Substitutions in a minibinder designed against an Acinetobacter baumannii SCP2 sterol-binding domain-containing protein

Target sequence, possibly one domain of the protein: SAKVIEVDCLSPPLRIFILPAGDGLHFAAQHEAEVDCTLRAPAGNLLHLALARDKTRGLHSPEVSMDGDSAALLELAGIL

Starting binder, 69 residues: MTLKDVYKAALKIAKKNPGKDGNISDKDELELAKLFPKVVPDLTENQARFAAFSLYLIAKEILEEEEEQ

Computed backbone of the complex, before any changes:
């Protein structure tokens, strides 16, 4: 799938983009085109999500929000 | 190895890449990603790479905030 996910770290403030690549994923700090879904969370929640095998609990945490095509994000979480 | 040790590794990489244009190299990203399996079992390559990239950017942002004080 050619979906683009923005990860918006709230504290410290920074952005990470997860982009499709021919043989997997590419991560970038900048992306000017439209994104399909934005995941917003503090750094601790983001690192927990990155490292958890089952992301369900972390994605439903009250400190975490999703805006846009959440199905695209959930598909990406399965690939990760 | 602990997650604190991995964070220290990320800080070392961030210190040699000062300023907003100091993106992590592919080599350094991969080397940082190889450390995460020593802390958390059963990570996929994508999980480790994303965690490494994320931790690097977090470390870099914290260093830049400290330098501005």
């Amino acid at each position: 799938s050619a979906k683009v996910i923005e990860v918006d770290c709230l504290s410290p403030p920074l952005r990470i983009f997860i982009l499709p690549a021919g043989d997997g994923l590419h991560f970038a700090a900048q992306h000017e085109a439209e994104v399909d879904c934005t995941l917003r969370a503090p750094a601790g929640n983001l690192l927990h999500l990155a490292l958890a095998r089952d992301k369900t609990r972390g994605l439903h945490s009250p400190e975490v929000s999703m805006d846009g095509d959440s199905a695209a994000l959930l598909e990406l979480a399965g690939i990760l | 190895m602990t997650l604190k040790d991995v964070y220290k590794a990320a800080l070392k990489i961030a210190k040699k890449n000062p300023g907003k244009d100091g993106n992590i190299s592919d080599k350094d990203e991969l080397e940082l990603a190889k450390l995460f399996p020593k802390v958390v079992p059963d990570l996929t390559e994508n999980q480790a790479r994303f965690a490494a990239f994320s931790l690097y950017l977090i470390a870099k942002e914290i260093l830049e905030e400290e330098e501005e004080q």

The site was largely hydrophobic, comprising a target helix (A43, L46, L47, A50, L51), strands (L14, I16, L25, F27) and loops (P12, L80). The starting binder met it mainly through helix 3 and the preceding loop. All structures and binding outcomes were computed, and none was measured experimentally. Below, residues belong to the binder unless assigned to the target.

1. According to the model, R49K with S54D, both in helix 3, likely diminished binding greatly. K49 still lay against target F27 but lacked the arginine's hydrogen bond to the target L25 backbone. S54 had only grazed the target, whereas D54 pressed against target L46 and L47. Although it hydrogen-bonded to the latter's backbone, a carboxylate among leucines was plausibly costly to desolvate. Neither substitution was tested alone.

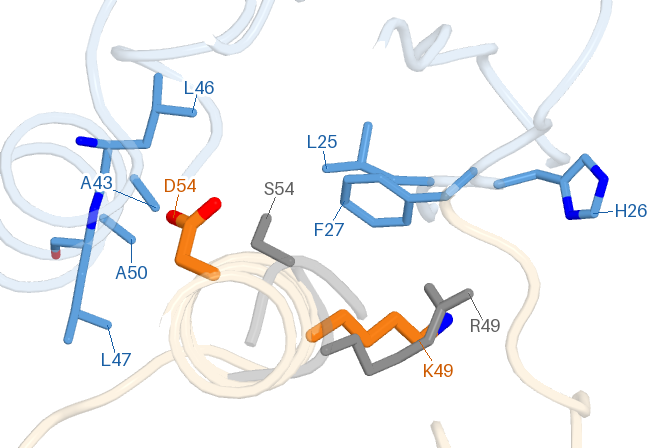
R49K and S54D near target L25, F27, L46 and L47, with old side chains gray, new ones orange and target residues blue. Each close-up shows one of several predicted models, with close polar atoms joined by dashes; the text follows the consensus of the predictions, so the two can differ.

2. In the candidate carrying F53L and L57Y in helix 3, predicted recognition of the target was poorer than in the starting design. L53 retained target I16 and F27 but lost target A28. The bulkier Y57 kept target L14 and exchanged target A29 for target C9, P12 and L46. The binder shifted, and Q47 lost its hydrogen bond to the target A52 backbone, suggesting that the reshaped helix face fitted less well.

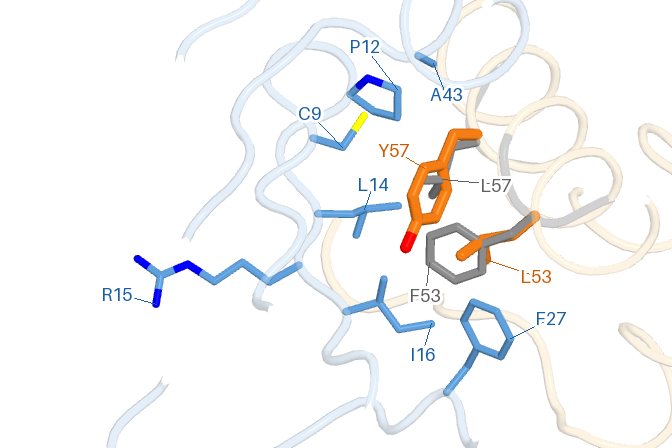
F53L and L57Y near target C9, P12, L14, I16 and F27, with the old binder laid onto the new pose.

3. N46S with R49N was predicted to be a severe impairment. Early in helix 3, N46 had rested against target L25 and L80, while R49 had reached target F27 and the target L25 backbone. The shorter side chains may not have spanned these distances, but the binder could not be placed reliably, so their contacts were unknown.

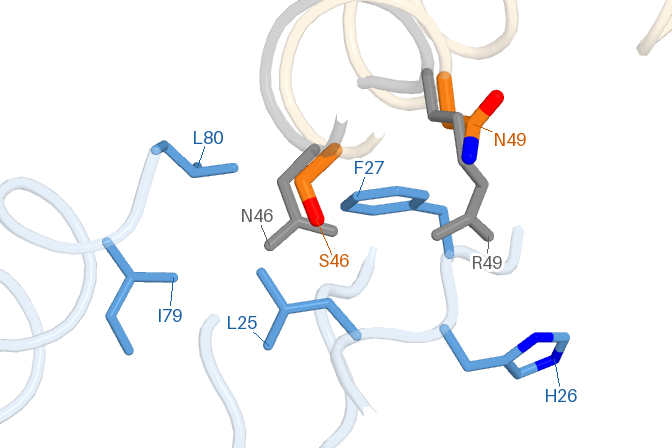
N46S and R49N with target L25, F27, I79 and L80.

4. With L43A and F53L introduced, the computed affinity fell. Alanine at loop position 43 gave up the leucine's contact with target L51, and L53 again lost target A28 as the binder shifted. Reduced hydrophobic coverage was a plausible cause, although the two effects could not be separated.

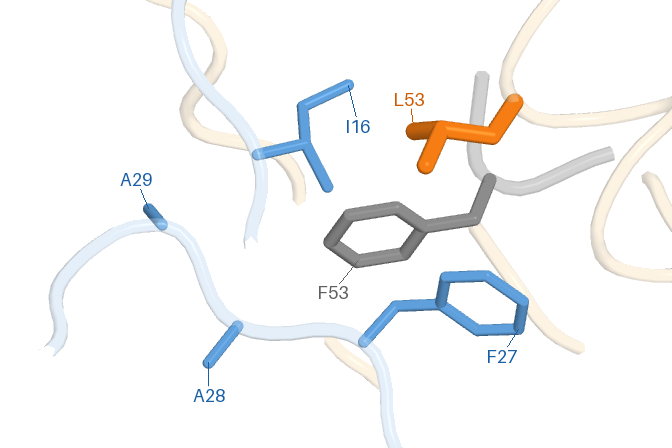
F53L with target I16, F27, A28 and A29.

5. The model indicated that E29R with T44S likely enhanced binding. In helix 2, E29 had scarcely reached target F27; R29 lay against target I16 and F27 and hydrogen-bonded to the latter's backbone. Arginine's long aliphatic stem and hydrogen-donating tip appeared well suited to these strands. In the loop, S44 retained little of the threonine's contact with target L80. The binder also shifted, bringing N23 against target L14 and into a hydrogen bond with the target R15 backbone. Both substitutions were carried forward, their separate contributions unresolved.

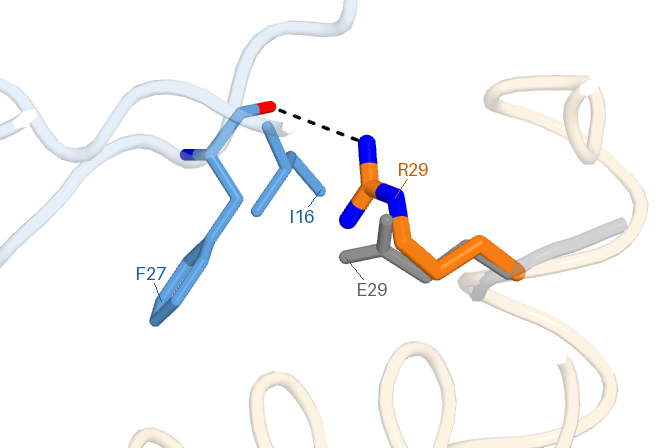
E29R with target I16 and F27, the old binder laid onto the new pose.

6. In the A10V and L57A candidate, modelled recognition was poorer than in the best design so far. Position 10, in helix 1, made no stable target contact with either side chain. L57 had nestled among target C9, P12, L14 and A43, of which A57 reached only the proline. Underfilling this nonpolar patch was the likelier cause, though an effect of V10 on the fold could not be excluded.

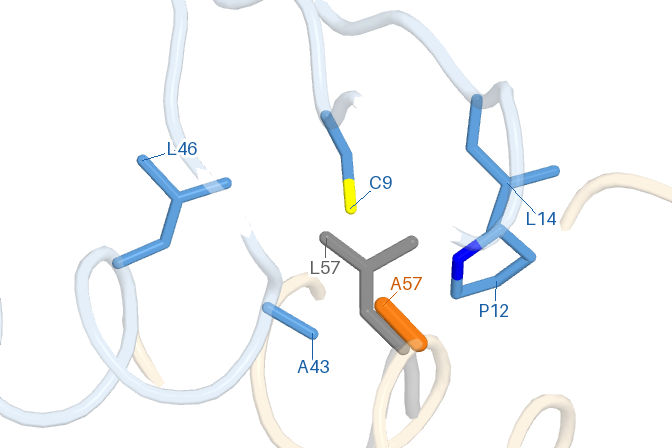
L57A with target C9, P12, L14, A43 and L46.

7. S44P was, by prediction, a probable impairment. The serine's marginal contact with target L80 disappeared, and nearby N46 lost a hydrogen bond to the target I79 backbone. Proline restricts the backbone and lacks a hydroxyl, so it may have disturbed the turn into helix 3.

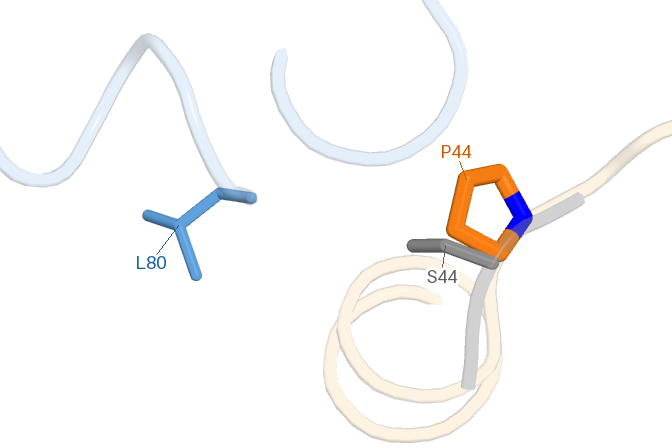
S44P with target L80.

8. With F53L and K60S introduced in helix 3, predicted affinity fell sharply. F53 had lain against target R15 and I16, whereas L53 met target I16 and F27. Meanwhile, N23 lost both its contacts and R29 no longer touched target I16. The short S60 also gave up the lysine's packing against target P12. New contacts between E61 and target S11 apparently did not compensate.

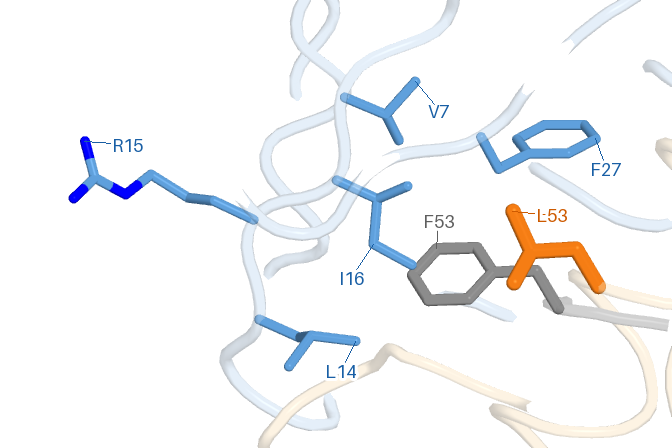
F53L with target L14, R15, I16 and F27.

9. From what the model showed, I58V in helix 3 likely enhanced binding. Valine, one carbon smaller, kept the isoleucine's contacts with target A43 and L47. L55 gained contact with target L47 and F50 with target V7, while N46 lost target L80. The smaller branched side chain may have let the helix settle more closely. I58V was retained.

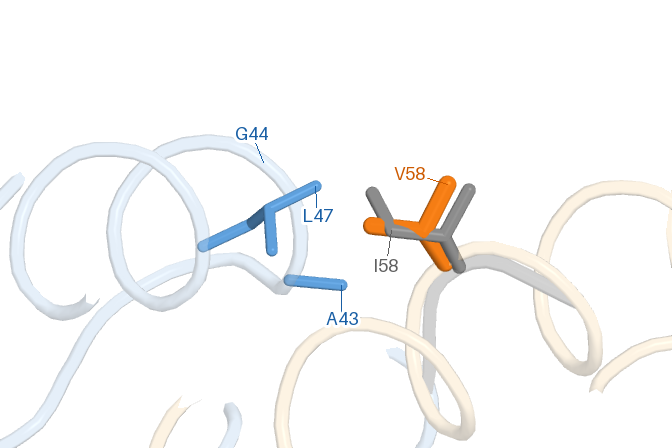
I58V with target A43, G44 and L47.

10. In the L43F and R49Q candidate, predicted recognition improved over the best design so far. L43 had by then only brushed target L51, and the larger F43 packed against it, although F36 lost its own contact there. Q49 stayed on target F27 without the arginine's hydrogen bond to the target L25 backbone, so that bond appeared dispensable here. Better nonpolar coverage from the loop may have helped, but neither substitution was isolated. Both were kept.

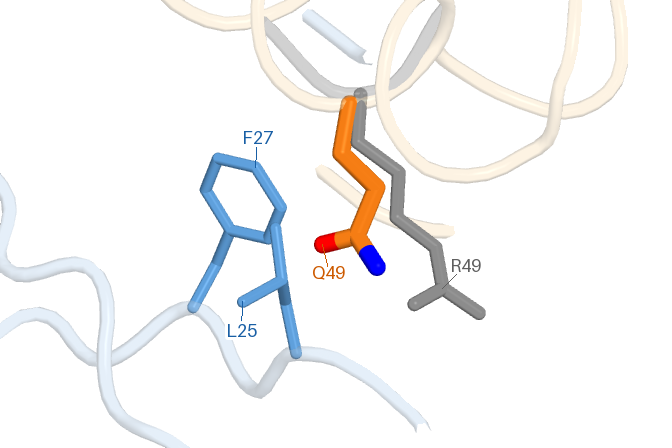
R49Q with target L25 and F27.

11. Q47R, in helix 3, probably made no difference to computed binding. R47 preserved the contact with target L80 and added hydrogen bonds to the backbone of target A50 and L51. However, its positive charge lay near target K55, F43 lost target L51, and F50 lost target L80. Gains and costs may have cancelled, and Q47 was retained.

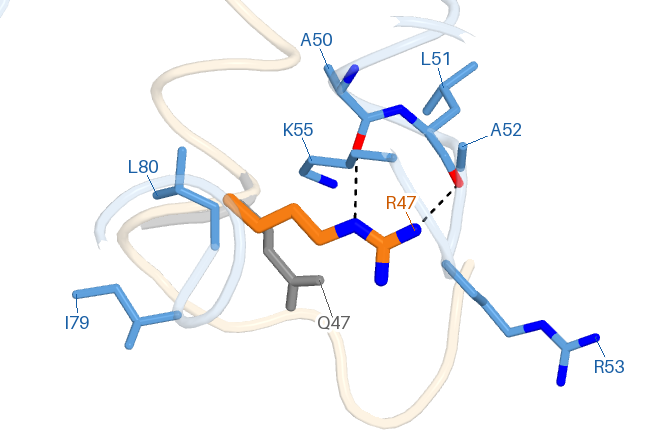
Q47R with target A50, L51, K55 and L80.

12. With D21N introduced, the expected affinity held steady. Aspartate and asparagine at this loop position both only skimmed target L14, suggesting that the charge mattered little at the rim of the interface. The substitution was not kept.

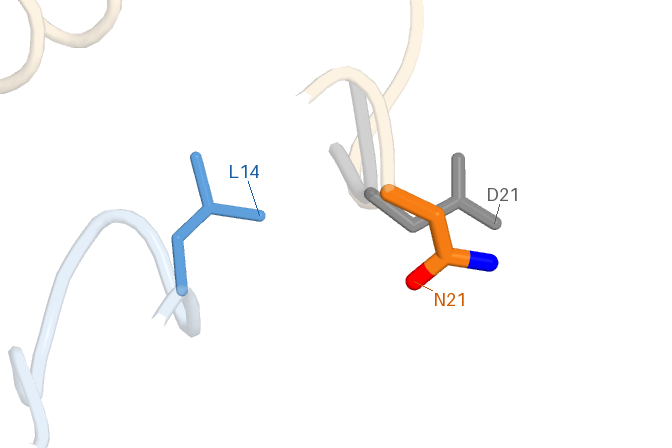
D21N with target L14.

13. According to the model, G22V likely had no effect on binding. Like glycine, valine in this loop hardly reached target L14, so its added nonpolar surface apparently went unused. R29 lost its packing against target F27, and L57 against target A43, without evident cost. G22 remained.

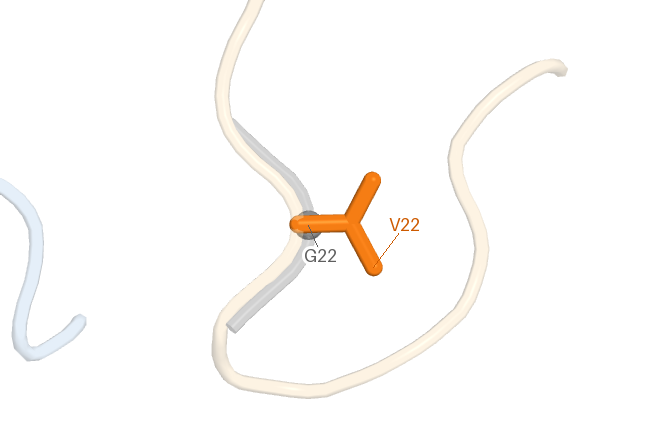
G22V, with no target residue close enough to be drawn.

14. In the candidate combining D21N and G22V, predicted recognition about equalled that of the best design so far. N21 now rested on target P13, while V22 stayed at the fringe of target L14. F36 regained target L51 and L57 lost target A43. These exchanges brought no evident net benefit, and the pair was not carried forward.

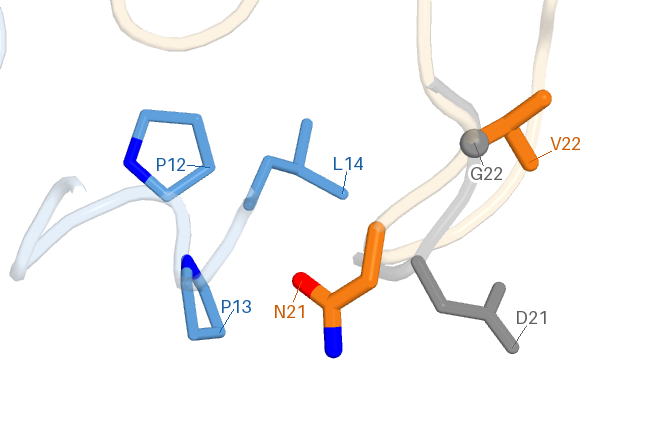
D21N and G22V with target P12, P13 and L14.

15. F53L on its own was a probable impairment in the model. Leucine again traded target R15 for target F27 while keeping target I16. N23 lost target L14, and R29 lost both target I16 and its hydrogen bond to the target F27 backbone; new hydrogen bonds from N46 and E61 did not appear to offset this. The aromatic ring may therefore have helped seat its neighbours on the target strands, consistent with the three earlier candidates containing F53L.

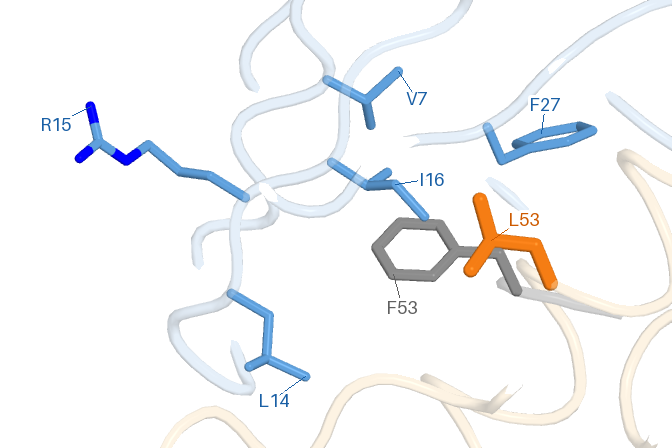
F53L with target V7, L14, R15, I16 and F27.

16. With G22V and Q47R introduced together, modelled affinity was essentially unchanged. V22 remained peripheral. R47 hydrogen-bonded to the backbone of target A50, L51 and A52 but again sat near target K55, and R29, F43 and F50 each lost some packing. As in candidate 11, repulsion and lost packing may have offset the polar gains. Neither substitution was kept.

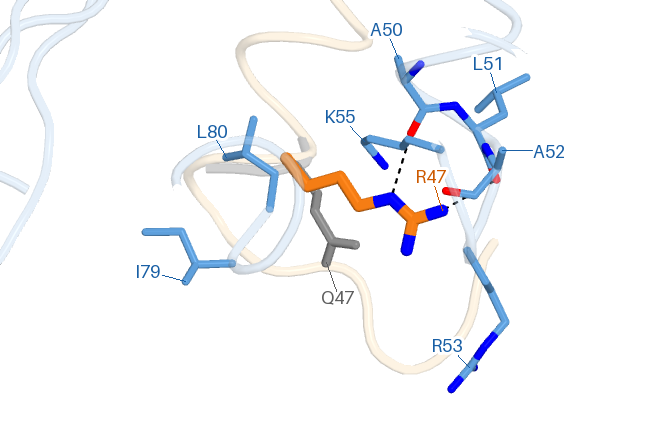
Q47R with target A50, L51, A52, K55 and L80.

17. The model suggested that K4E likely left binding unaffected. Neither lysine nor glutamate at this helix 1 position made a persistent target contact, which presumably explained why the charge reversal was tolerated. K4 was retained.

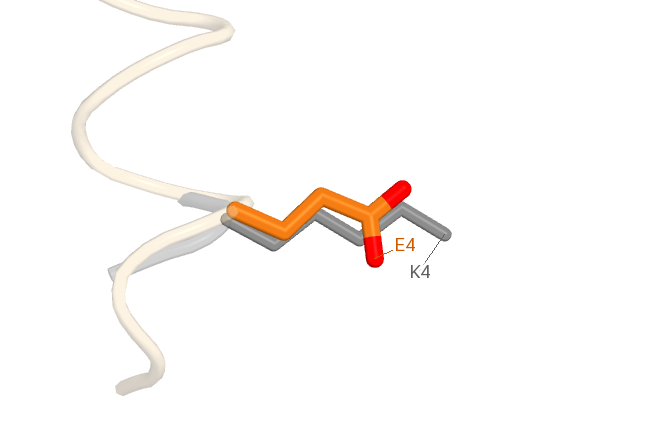
K4E, with no target residue near enough to be drawn.

The best design overall was candidate 10, which carried E29R, L43F, T44S, R49Q and I58V. It was predicted to bind far better than the starting design, and its interface was modelled with confidence.

Final sequence: MTLKDVYKAALKIAKKNPGKDGNISDKDRLELAKLFPKVVPDFSENQAQFAAFSLYLVAKEILEEEEEQ

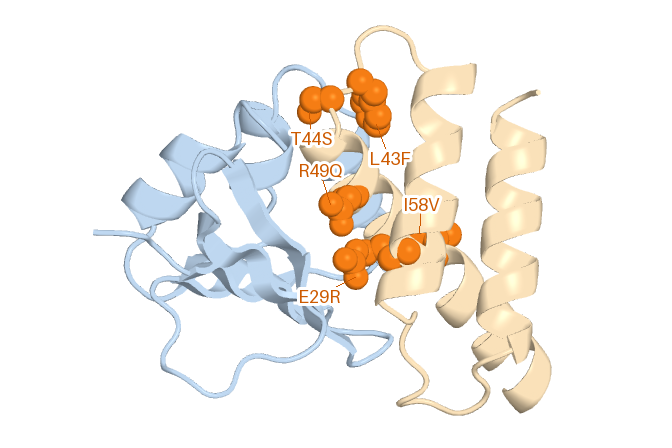
The whole final complex, with the target pale blue, the binder pale orange and side chains that differ from the start as orange spheres.

For this target, the predictions favored a mostly nonpolar face on helix 3. F50 lay against target F27, L49, A50 and L80, and aromatic F53 against target R15 and I16. A leucine at 57 fitted the patch around target P12 and L14, while valine was preferred to isoleucine at 58, beside target A43 and L47. The small, neutral S54 fitted against target L46 and L47, hydrogen-bonding to the former's backbone. Around this core, the favored design placed a large hydrophobic residue at 43 against target L51, used N46, Q47, Q49 and K60 for further packing, and reached the target backbone with polar N23, D26 and R29.

The predictions argued most directly against leucine at 53 and proline at 44. On the weaker evidence of paired substitutions, they also disfavored aspartate at 54, alanine or tyrosine at 57, and shortening 46 and 49 together. Arginine at 47, near target K55, and the substitutions tried at 4, 21 and 22 offered no predicted gain.